Peptide deformylase is the enzyme that removes the formyl group from newly made bacterial proteins, and the target here was a version from Thermotogae. The site in question was built mostly from loops, with a few helix and strand residues, and mixed acidic side chains with glycines and nonpolar patches.

Target sequence: MVGMKVIHIGNPILRNVSESVEVFDDDLRAFVKELSKTMYVEDGVGLAAPQVAVSRRIFVYDPGDGLRVVINPEILSKSDEIVKMEEGCLSIPGIYADIDRPSAVRIHYQDEYGQHHEEDLTEYPARIVQHESDHLEGVLFVDYLSASKRAMLKPKLNQIIKESTR

Starting minibinder, 83 residues long: MEETPEERLKRILNPAERVLELRKKKIGESPGMRRGKEWLKYTLKKFKEFLKEYEESPRNDELQKEVIKKLKEAIAELEEFLQ

The predicted pose of the binder on its target:
């Protein structure tokens, strides 16, 4: 079974600020289904629409207890407590790094039928939604690394960019 | 539209079966082991919560019985792996 193509760091689409979804129709739901399938095929825990070259404010994730669909998200608040957790990204294969982020968030979003939801997330779900929300702003997790750490990773990042342009 | 109880049970069944398949493949050899371990830790916590929920509200329902069985199997595998 084949999912959509996941684009990698170096593709300028990953730096776009994604656009809000205004129409909640069957085409949207079909796209969400294909995005979810792509996430599972790639063995990911989350996937944002920009990662399949679609600059819309959509991501899906499954932290281990079932698929969740997030459209037009807004993080309303973040905890003062910061936790360190290792992150990776399907668009930056083979690179993992510890990233400091708030331990909890309150998030507002719509589902694929346009219904509004608001919830407090902690632990792994909070980590994932912050990572995936960044994609909608054109932000990659490596952007949080120090200049020295990014310099250390640069040869590996350049290799990923070179291979993705083939 | 709200998720029905049957849809919720099916949604839980798929992750439990995926854990069992990952264990058959000896998860330690898969790419992204560190990221996979955080996912497995959270999954174990949620599976225990689901199991408690369904055991405290038992139904004579074959799908629920199957989900309970798979949750117990997945929990046992995850606990062994994450020791």
């Amino acid at each position: 079974m084949v999912g959509m193509k996941v684009i990698h760091i170096g593709n300028p689409i990953l730096r776009n600020v994604s656009e809000s979804v205004e129409v909640f129709d069957d085409d949207l739901r079909a796209f969400v289904k294909e995005l979810s399938k792509t996430m599972y095929v790639e063995d990911g825990v989350g996937l944002a629409a920009p990662q399949v070259a679609v600059s819309r404010r959509i991501f899906v994730y499954d932290p281990g207890d079932g698929l969740r669909v997030v459209i037009n998200p807004e993080i309303l608040s973040k905890s003062d407590e910061i936790v360190k957790m290792e992150e990776g990204c399907l668009s930056i294969p083979g690179i993992y790094a510890d990233i400091d982020r708030p331990s909890a968030v309150r998030i507002h979003y719509q589902d694929e039928y346009g219904q509004h939801h608001e919830e407090d997330l902690t632990e792994y779900p909070a980590r994932i939604v912050q990572h995936e929300s960044d994609h909608l702003e054109g932000v990659l997790f490596v952007d949080y690394l120090s200049a020295s750490k990014r310099a250390m990773l640069k040869p590996k990042l350049n290799q990923i960019i070179k291979e993705s342009t083939r | 539209m709200e998720e029905t109880p049957e849809e919720r049970l099916k949604r839980i069944l798929n992750p439990a079966e995926r854990v069992l398949e990952l264990r058959k493949k000896k998860i330690g050899e898969s790419p992204g082991m560190r990221r996979g371990k955080e996912w497995l830790k959270y999954t174990l916590k949620k599976f225990k919560e689901f199991l408690k929920e369904y055991e405290e509200s038992p139904r004579n329902d074959e799908l629920q019985k199957e989900v309970i069985k798979k949750l117990k199997e997945a929990i046992a595998e995850l606990e062994e792996f994450l020791q």

All structures and binding effects here were predicted from computer models of the interface, and none was measured. Each design was made by editing the best one so far, called the parent sequence. The first parent had no reliable placement on the target.

## Design 1: Y42T

Y42T replaced a tyrosine in the binder's second helix, whose contacts were unknown, with a small, branched threonine. The binder bearing Y42T underperformed the parent sequence in the prediction and was dropped. It could not be placed reliably either, so no contact explained the decline.

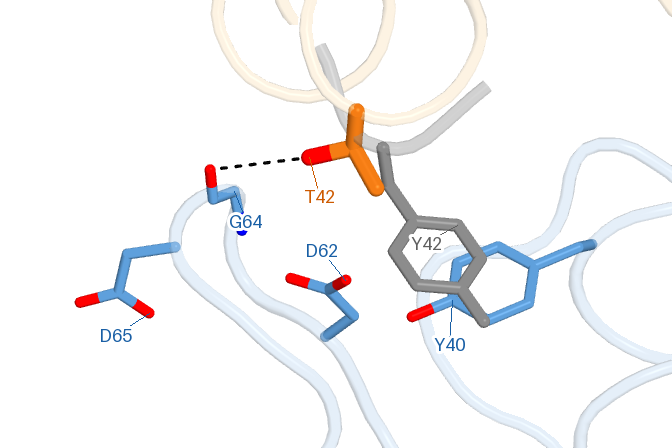
Y42T near target Y40, D62, G64 and D65, with the old binder overlaid on the new pose (old side chain gray, new one orange, target residues blue). The close-ups each come from a single predicted structure, whose polar contacts are dashed; the text goes by what most predictions agree on, which may be fewer bonds.

## Design 2: R34L, R35G and E80K

R34L and R35G removed neighboring arginines from a binder loop, while E80K reversed a charge in the third helix. None of the old residues had known contacts. Of the two, the parent sequence and this variant, the better predicted binder was the variant, by a wide margin.

The binder now had a definite pose, with its L34 resting against target D43, while its G35 and K80 made no lasting contact. Leucine may have supplied packing and glycine the freedom for the loop to bend, but their contributions could not be separated. All three edits were carried forward.

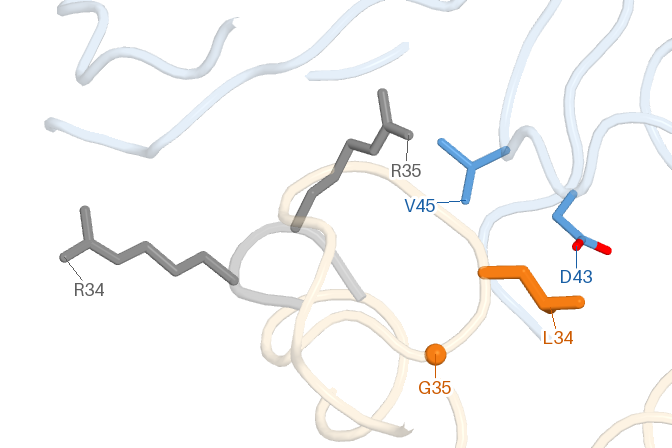
R34L and R35G near target D43 and V45, with the old binder overlaid on the new pose.

## Design 3: K46L

K46L changed a second-helix lysine that lay against target D65. With K46L in place, predicted binding fell, so the lysine stayed.

Leucine touched target G64 and D65, but contacts shifted elsewhere, and binder L34 and T43 lost theirs with target D43 and G64, respectively. A positive side chain probably suited the acidic D65 better than a purely nonpolar one.

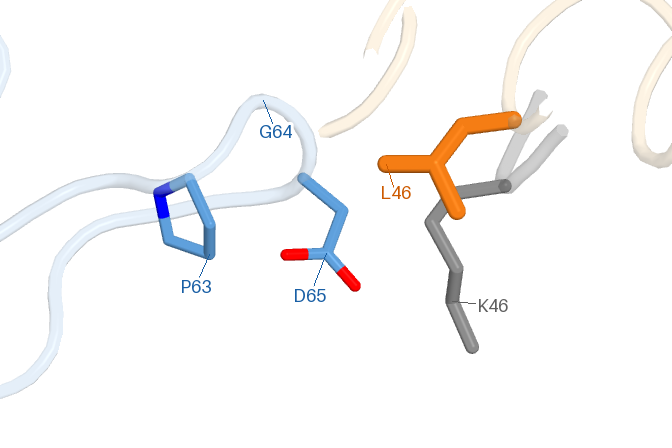
K46L beside target P63, G64 and D65.

## Design 4: L34Y, W39T and Y42W

L34Y enlarged the loop residue touching target D43. In the second helix, W39T removed a tryptophan that contacted target V45, P63, G64 and Y124, and Y42W enlarged a ring lying against target P63, D65, Y124 and P125. The modelled interaction lost a great deal of strength against the parent sequence, and the edits were discarded.

The binder no longer settled into a reliable pose. Losing the broad W39 ring was a plausible cause, although that edit was not tested alone.

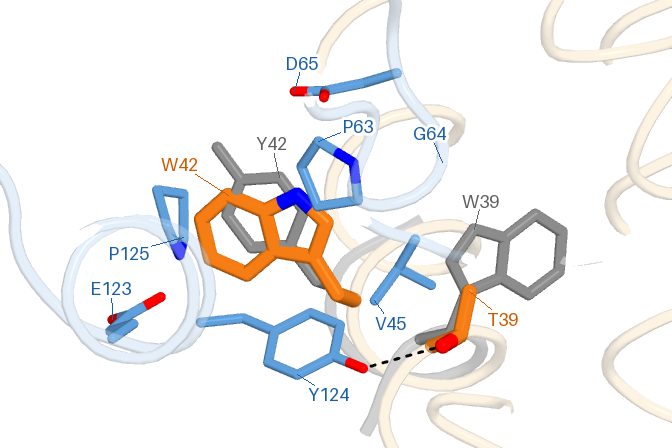
Y42W and W39T among target V45, P63, D65, Y124 and P125.

## Design 5: M33V

M33V shortened a binder loop methionine that reached target L90. On a quick pass through the prediction, it seemed to hurt binding, and it was not kept.

Valine sat against target G44 and V45 instead. The long, flexible methionine probably reached a nonpolar partner that the shorter side chain could not.

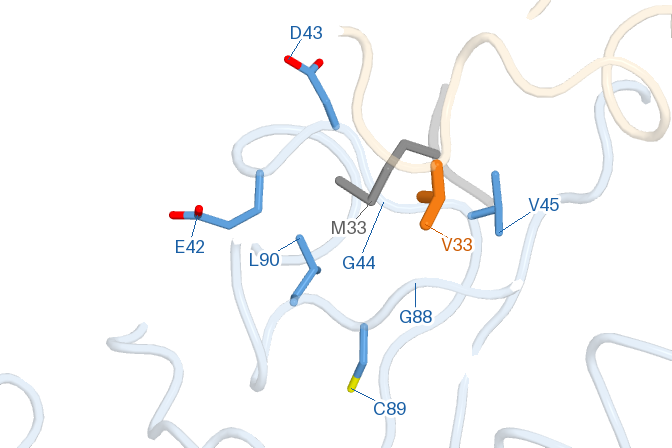
M33V with target G44, V45, L90 and their neighbors.

## Design 6: M1H

M1H altered the binder's first residue, which had no consistent partner on the target. Introducing it brought no real shift in predicted binding, and the parent sequence stood. Histidine only grazed target Q115, probably too lightly to matter at a loose chain end.

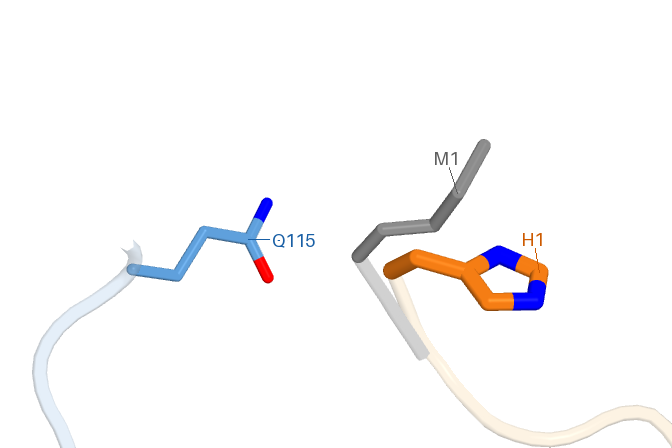
M1H near target Q115.

## Design 7: P15A

P15A replaced a proline in the binder's first helix that rested on target D65. The binder bearing P15A was predicted to outperform the parent sequence and took its place.

Alanine touched the same D65, so contacts alone did not explain the gain. Proline lacks the backbone NH used in helical hydrogen bonds, and alanine may have allowed a better-formed helix.

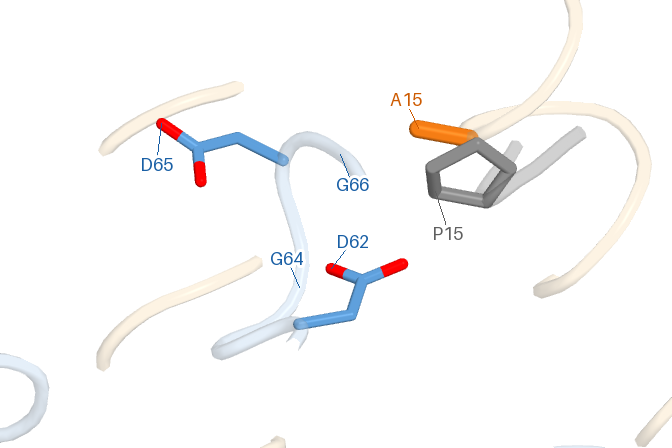
P15A beside target D62, G64, D65 and G66.

## Design 8: L34R

L34R restored the original arginine in the binder loop, where leucine both packed against target D43 and shared a backbone hydrogen bond with it. Of the two sequences, the better predicted binder was the parent, so leucine remained.

Arginine lay against target L90, and both links to D43 were gone. The decline probably reflected that lost anchoring in this pose more than any general intolerance of arginine.

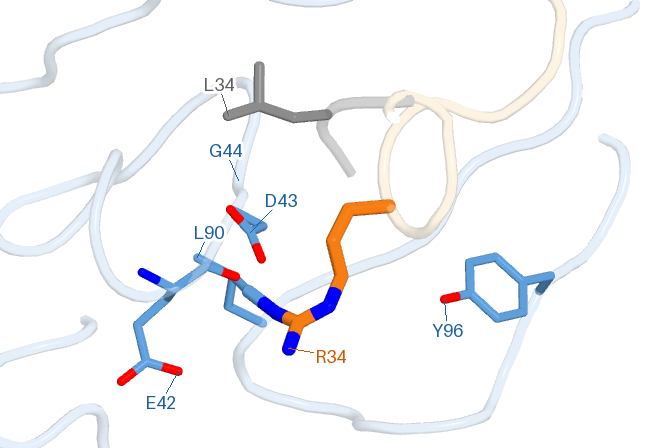
L34R with target D43, L90 and Y96, the old binder overlaid on the new pose.

## Design 9: Y42W

Y42W, now on its own, enlarged the binder ring that covered target P63, Y124 and P125. With Y42W in place, computed binding stayed about level, and tyrosine was retained.

Tryptophan kept those partners and added target E123, so the patch apparently had room for either ring. This also made Y42W a less likely cause of the decline in design 4.

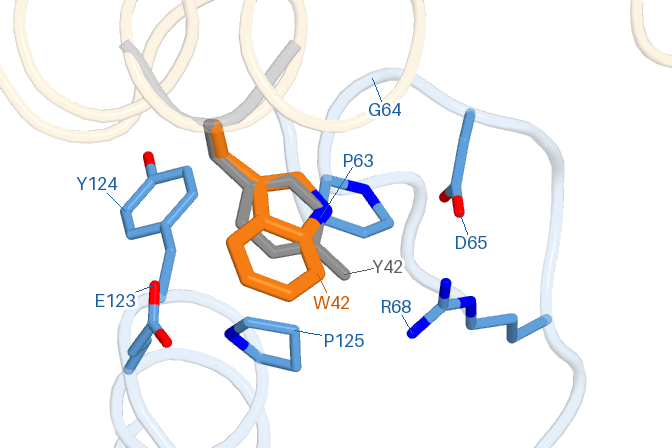
Y42W against target P63, E123, Y124 and P125.

## Design 10: M33E

M33E put a negative charge in place of the binder methionine, which in this parent touched target D43 and L90. The variant's predicted interaction lost strength against the parent sequence, and it was set aside.

Glutamate found no stable partner, and binder W39 lost contact with target P63. An acid was probably a poor match for both the nonpolar L90 and the acidic D43. As with valine, the decline came with the loss of target L90.

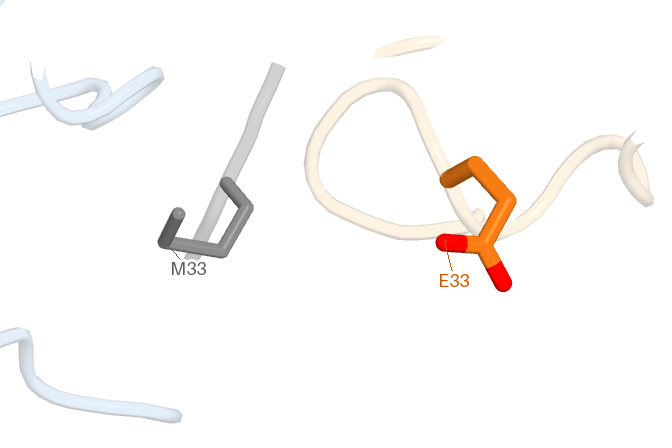
M33E with the old binder overlaid on the new pose and no target residue close enough to draw.

## Design 11: R18F, L34K and K45N

R18F replaced a first-helix arginine lying on target Y40, L34K changed the loop residue bonded to target D43, and K45N replaced a second-helix lysine that formed a salt bridge with target E123. A quick look at the prediction suggested that the trio hurt binding badly, and none was kept.

Binder F18 only brushed target D43, and binder N45 had no lasting contact. The new K34 touched target D43, G44 and V45 without the backbone bond. Several polar links had gone together, which probably outweighed a new hydrogen bond from binder W39 to the backbone of target P63.

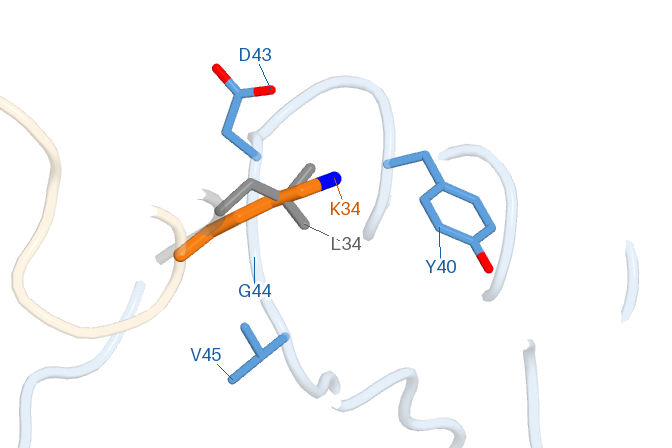
L34K near target Y40, D43, G44 and V45.

## Design 12: E38A

E38A trimmed a second-helix glutamate that leaned on target M85 and Y124. Introducing it gave a decline in predicted binding, so glutamate stayed.

Alanine still touched both residues, leaving the cause unclear. The longer side chain may simply have covered more of their surface.

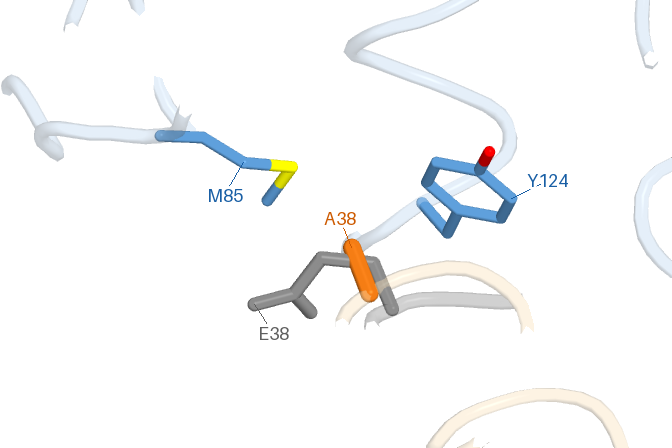
E38A beside target M85 and Y124.

## Design 13: F47A

F47A removed a second-helix ring that only skimmed target G64. The binder bearing F47A fell far short of the parent sequence in the prediction and was rejected.

Alanine had no regular target contact. Binder T43 lost its hydrogen bond to the target P63 backbone and binder F50 left target D65, although binder L22 and W39 gained contacts. Such scattered changes suggested that F47 helped support the binder's fold and position the helix.

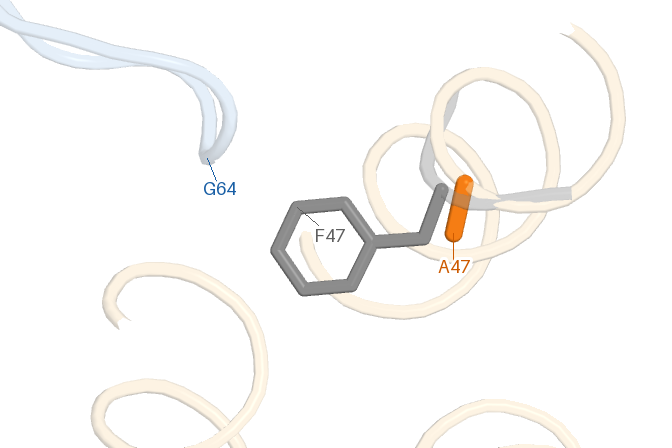
F47A near target G64.

## Design 14: Y42N, K45R and F50Y

All three edits lay in the binder's second helix. Y42N removed the ring on target P63, Y124 and P125, K45R changed the partner of target E123, and F50Y added a hydroxyl to the ring against target D65. The modelled interaction kept roughly the strength of the parent sequence, and the edits were not adopted.

Binder N42 hydrogen-bonded to the target P63 backbone and touched target Y124, binder R45 kept the salt bridge, and binder Y50 hydrogen-bonded to target D65. Among other shifts, binder R11 gained a salt bridge with that same aspartate. The new polar links may have offset the lost ring packing.

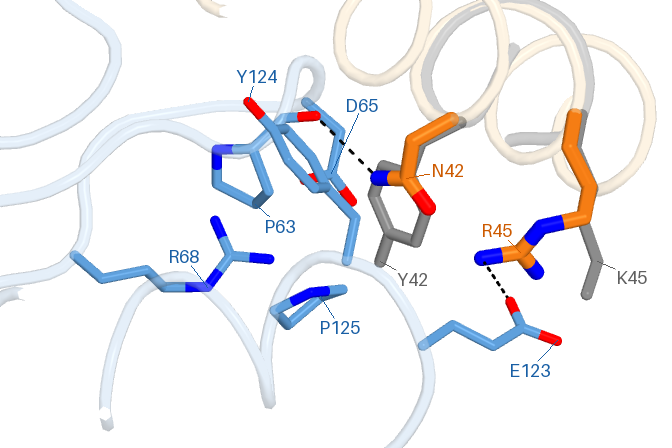
Y42N and K45R with target P63, E123, Y124 and P125.

## Design 15: P31F, L34R and E38G

P31F replaced a binder loop proline that touched target E86, E87 and Y96. L34R again changed the residue bonded to target D43, and E38G removed the side chain on target M85 and Y124. Between the parent sequence and this variant, the better predicted binder was the parent, which carried on.

Binder R34 reached a different region, forming a hydrogen bond with target H131 and a salt bridge with target E132. However, it left D43, while binder F31 had no steady partner and binder G38 made only faint contact. The new bonds apparently did not repay the combined losses.

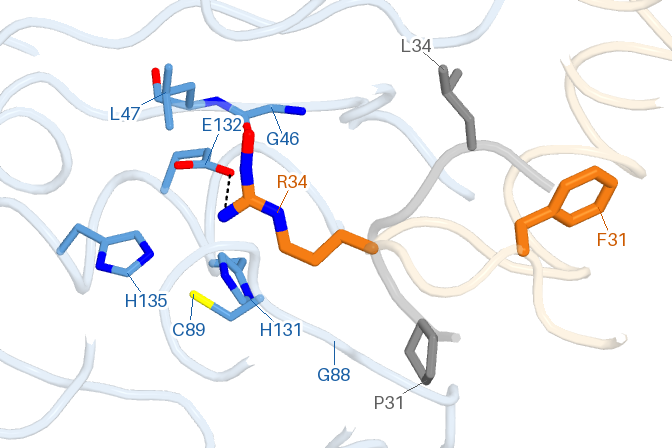
L34R and P31F with target G46, C89, H131 and E132, the old binder overlaid on the new pose.

## Design 16: F81R

F81R put a charged residue in place of a third-helix phenylalanine that had no persistent target contact. With F81R in place, predicted binding rose, and this design became the parent sequence.

Arginine made no steady contact either, though binder Y42 now also touched target E123. The effect was presumably indirect, perhaps through altered helix packing or a more positive binder facing an acidic site.

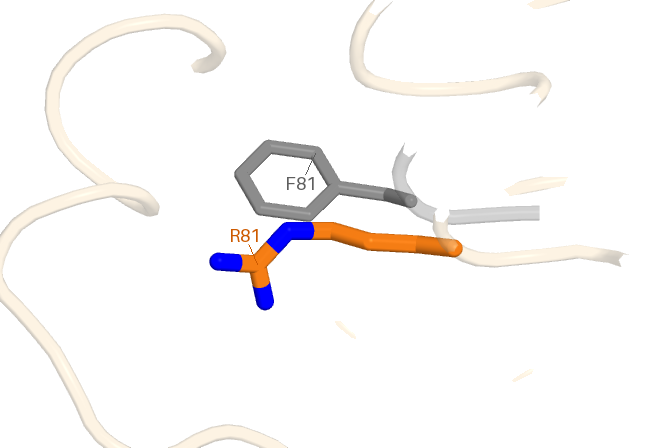
F81R, with no target residue close enough to draw.

## Design 17: L34R

L34R was now applied to the new parent, whose leucine still had its packing and backbone bond with target D43. The variant's predicted interaction held about the same strength as the parent sequence, and leucine was kept.

This time arginine preserved both links and added a salt bridge to D43. Nearby, binder G32 switched its backbone bond from target V45 to E42, and binder M33 gained one with target D43. Together with design 8, this suggested that keeping the loop anchored mattered more than which of these side chains it carried.

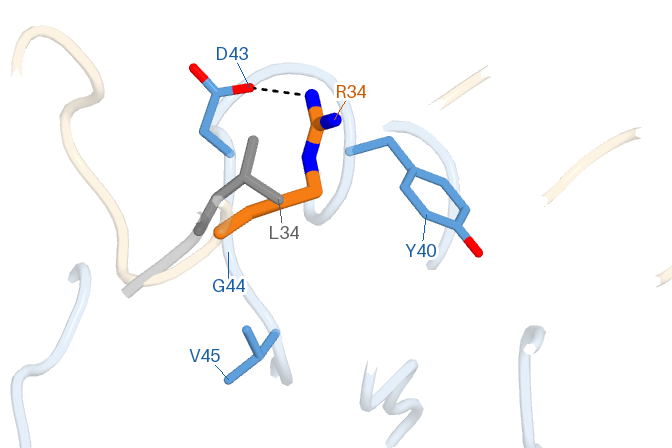
L34R beside target Y40, D43, G44 and V45.

## Design 18: R18Y

R18Y replaced the first-helix arginine, which in this parent lay on target Y40 and formed a salt bridge with target D62. A quick read of the prediction suggested that it hurt binding severely, and it was discarded.

Tyrosine still touched Y40 but could not supply the salt bridge, and binder G32 lost its backbone bond to target V45. Arginine's charge and reach probably both mattered, consistent with the large decline in design 11, which included R18F.

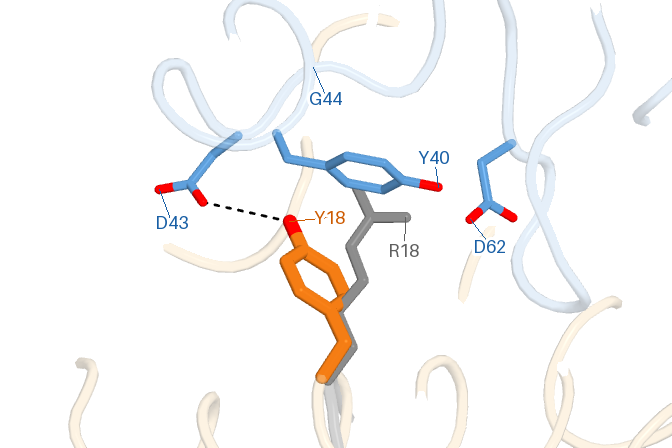
R18Y with target Y40, D43, G44 and D62.

## The best design and what the target wants

The best design overall was design 16, which carried P15A, R34L, R35G, E80K and F81R. It had a confidently modelled interface and was predicted to bind far better than the start.

Final sequence: MEETPEERLKRILNAAERVLELRKKKIGESPGMLGGKEWLKYTLKKFKEFLKEYEESPRNDELQKEVIKKLKEAIAELEKRLQ

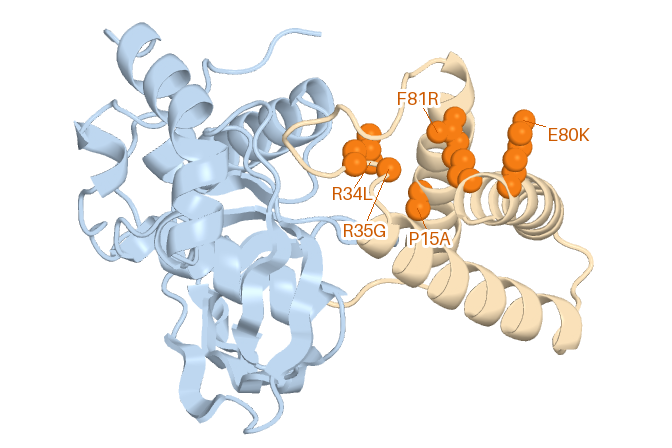
The whole final complex, with the target pale blue, the binder pale orange and the side chains that differ from the start as orange spheres.

The predictions favored positive side chains facing the target's acids. Binder R18 paired with target D62, binder K25 with target D43 and binder K45 with target E123, while binder K46 lay against target D65. They also favored broad packing from the binder's second helix, where E38, W39 and Y42 together covered target V45, P63, M85, Y124 and P125. Position 42 tolerated tryptophan, and also asparagine when accompanied by K45R and F50Y.

In the binder loop, the preferred arrangement had a long nonpolar residue at position 33, with backbone bonds from G32 and L34 to target V45 and D43. Elsewhere in the binder, the models preferred alanine to proline at 15, phenylalanine to alanine at 47 and arginine to phenylalanine at 81. They argued against an aromatic ring at 18, a short or acidic residue at 33, a trimmed side chain at 38, leucine at 46, and combinations that removed W39 or pulled the loop away from target D43.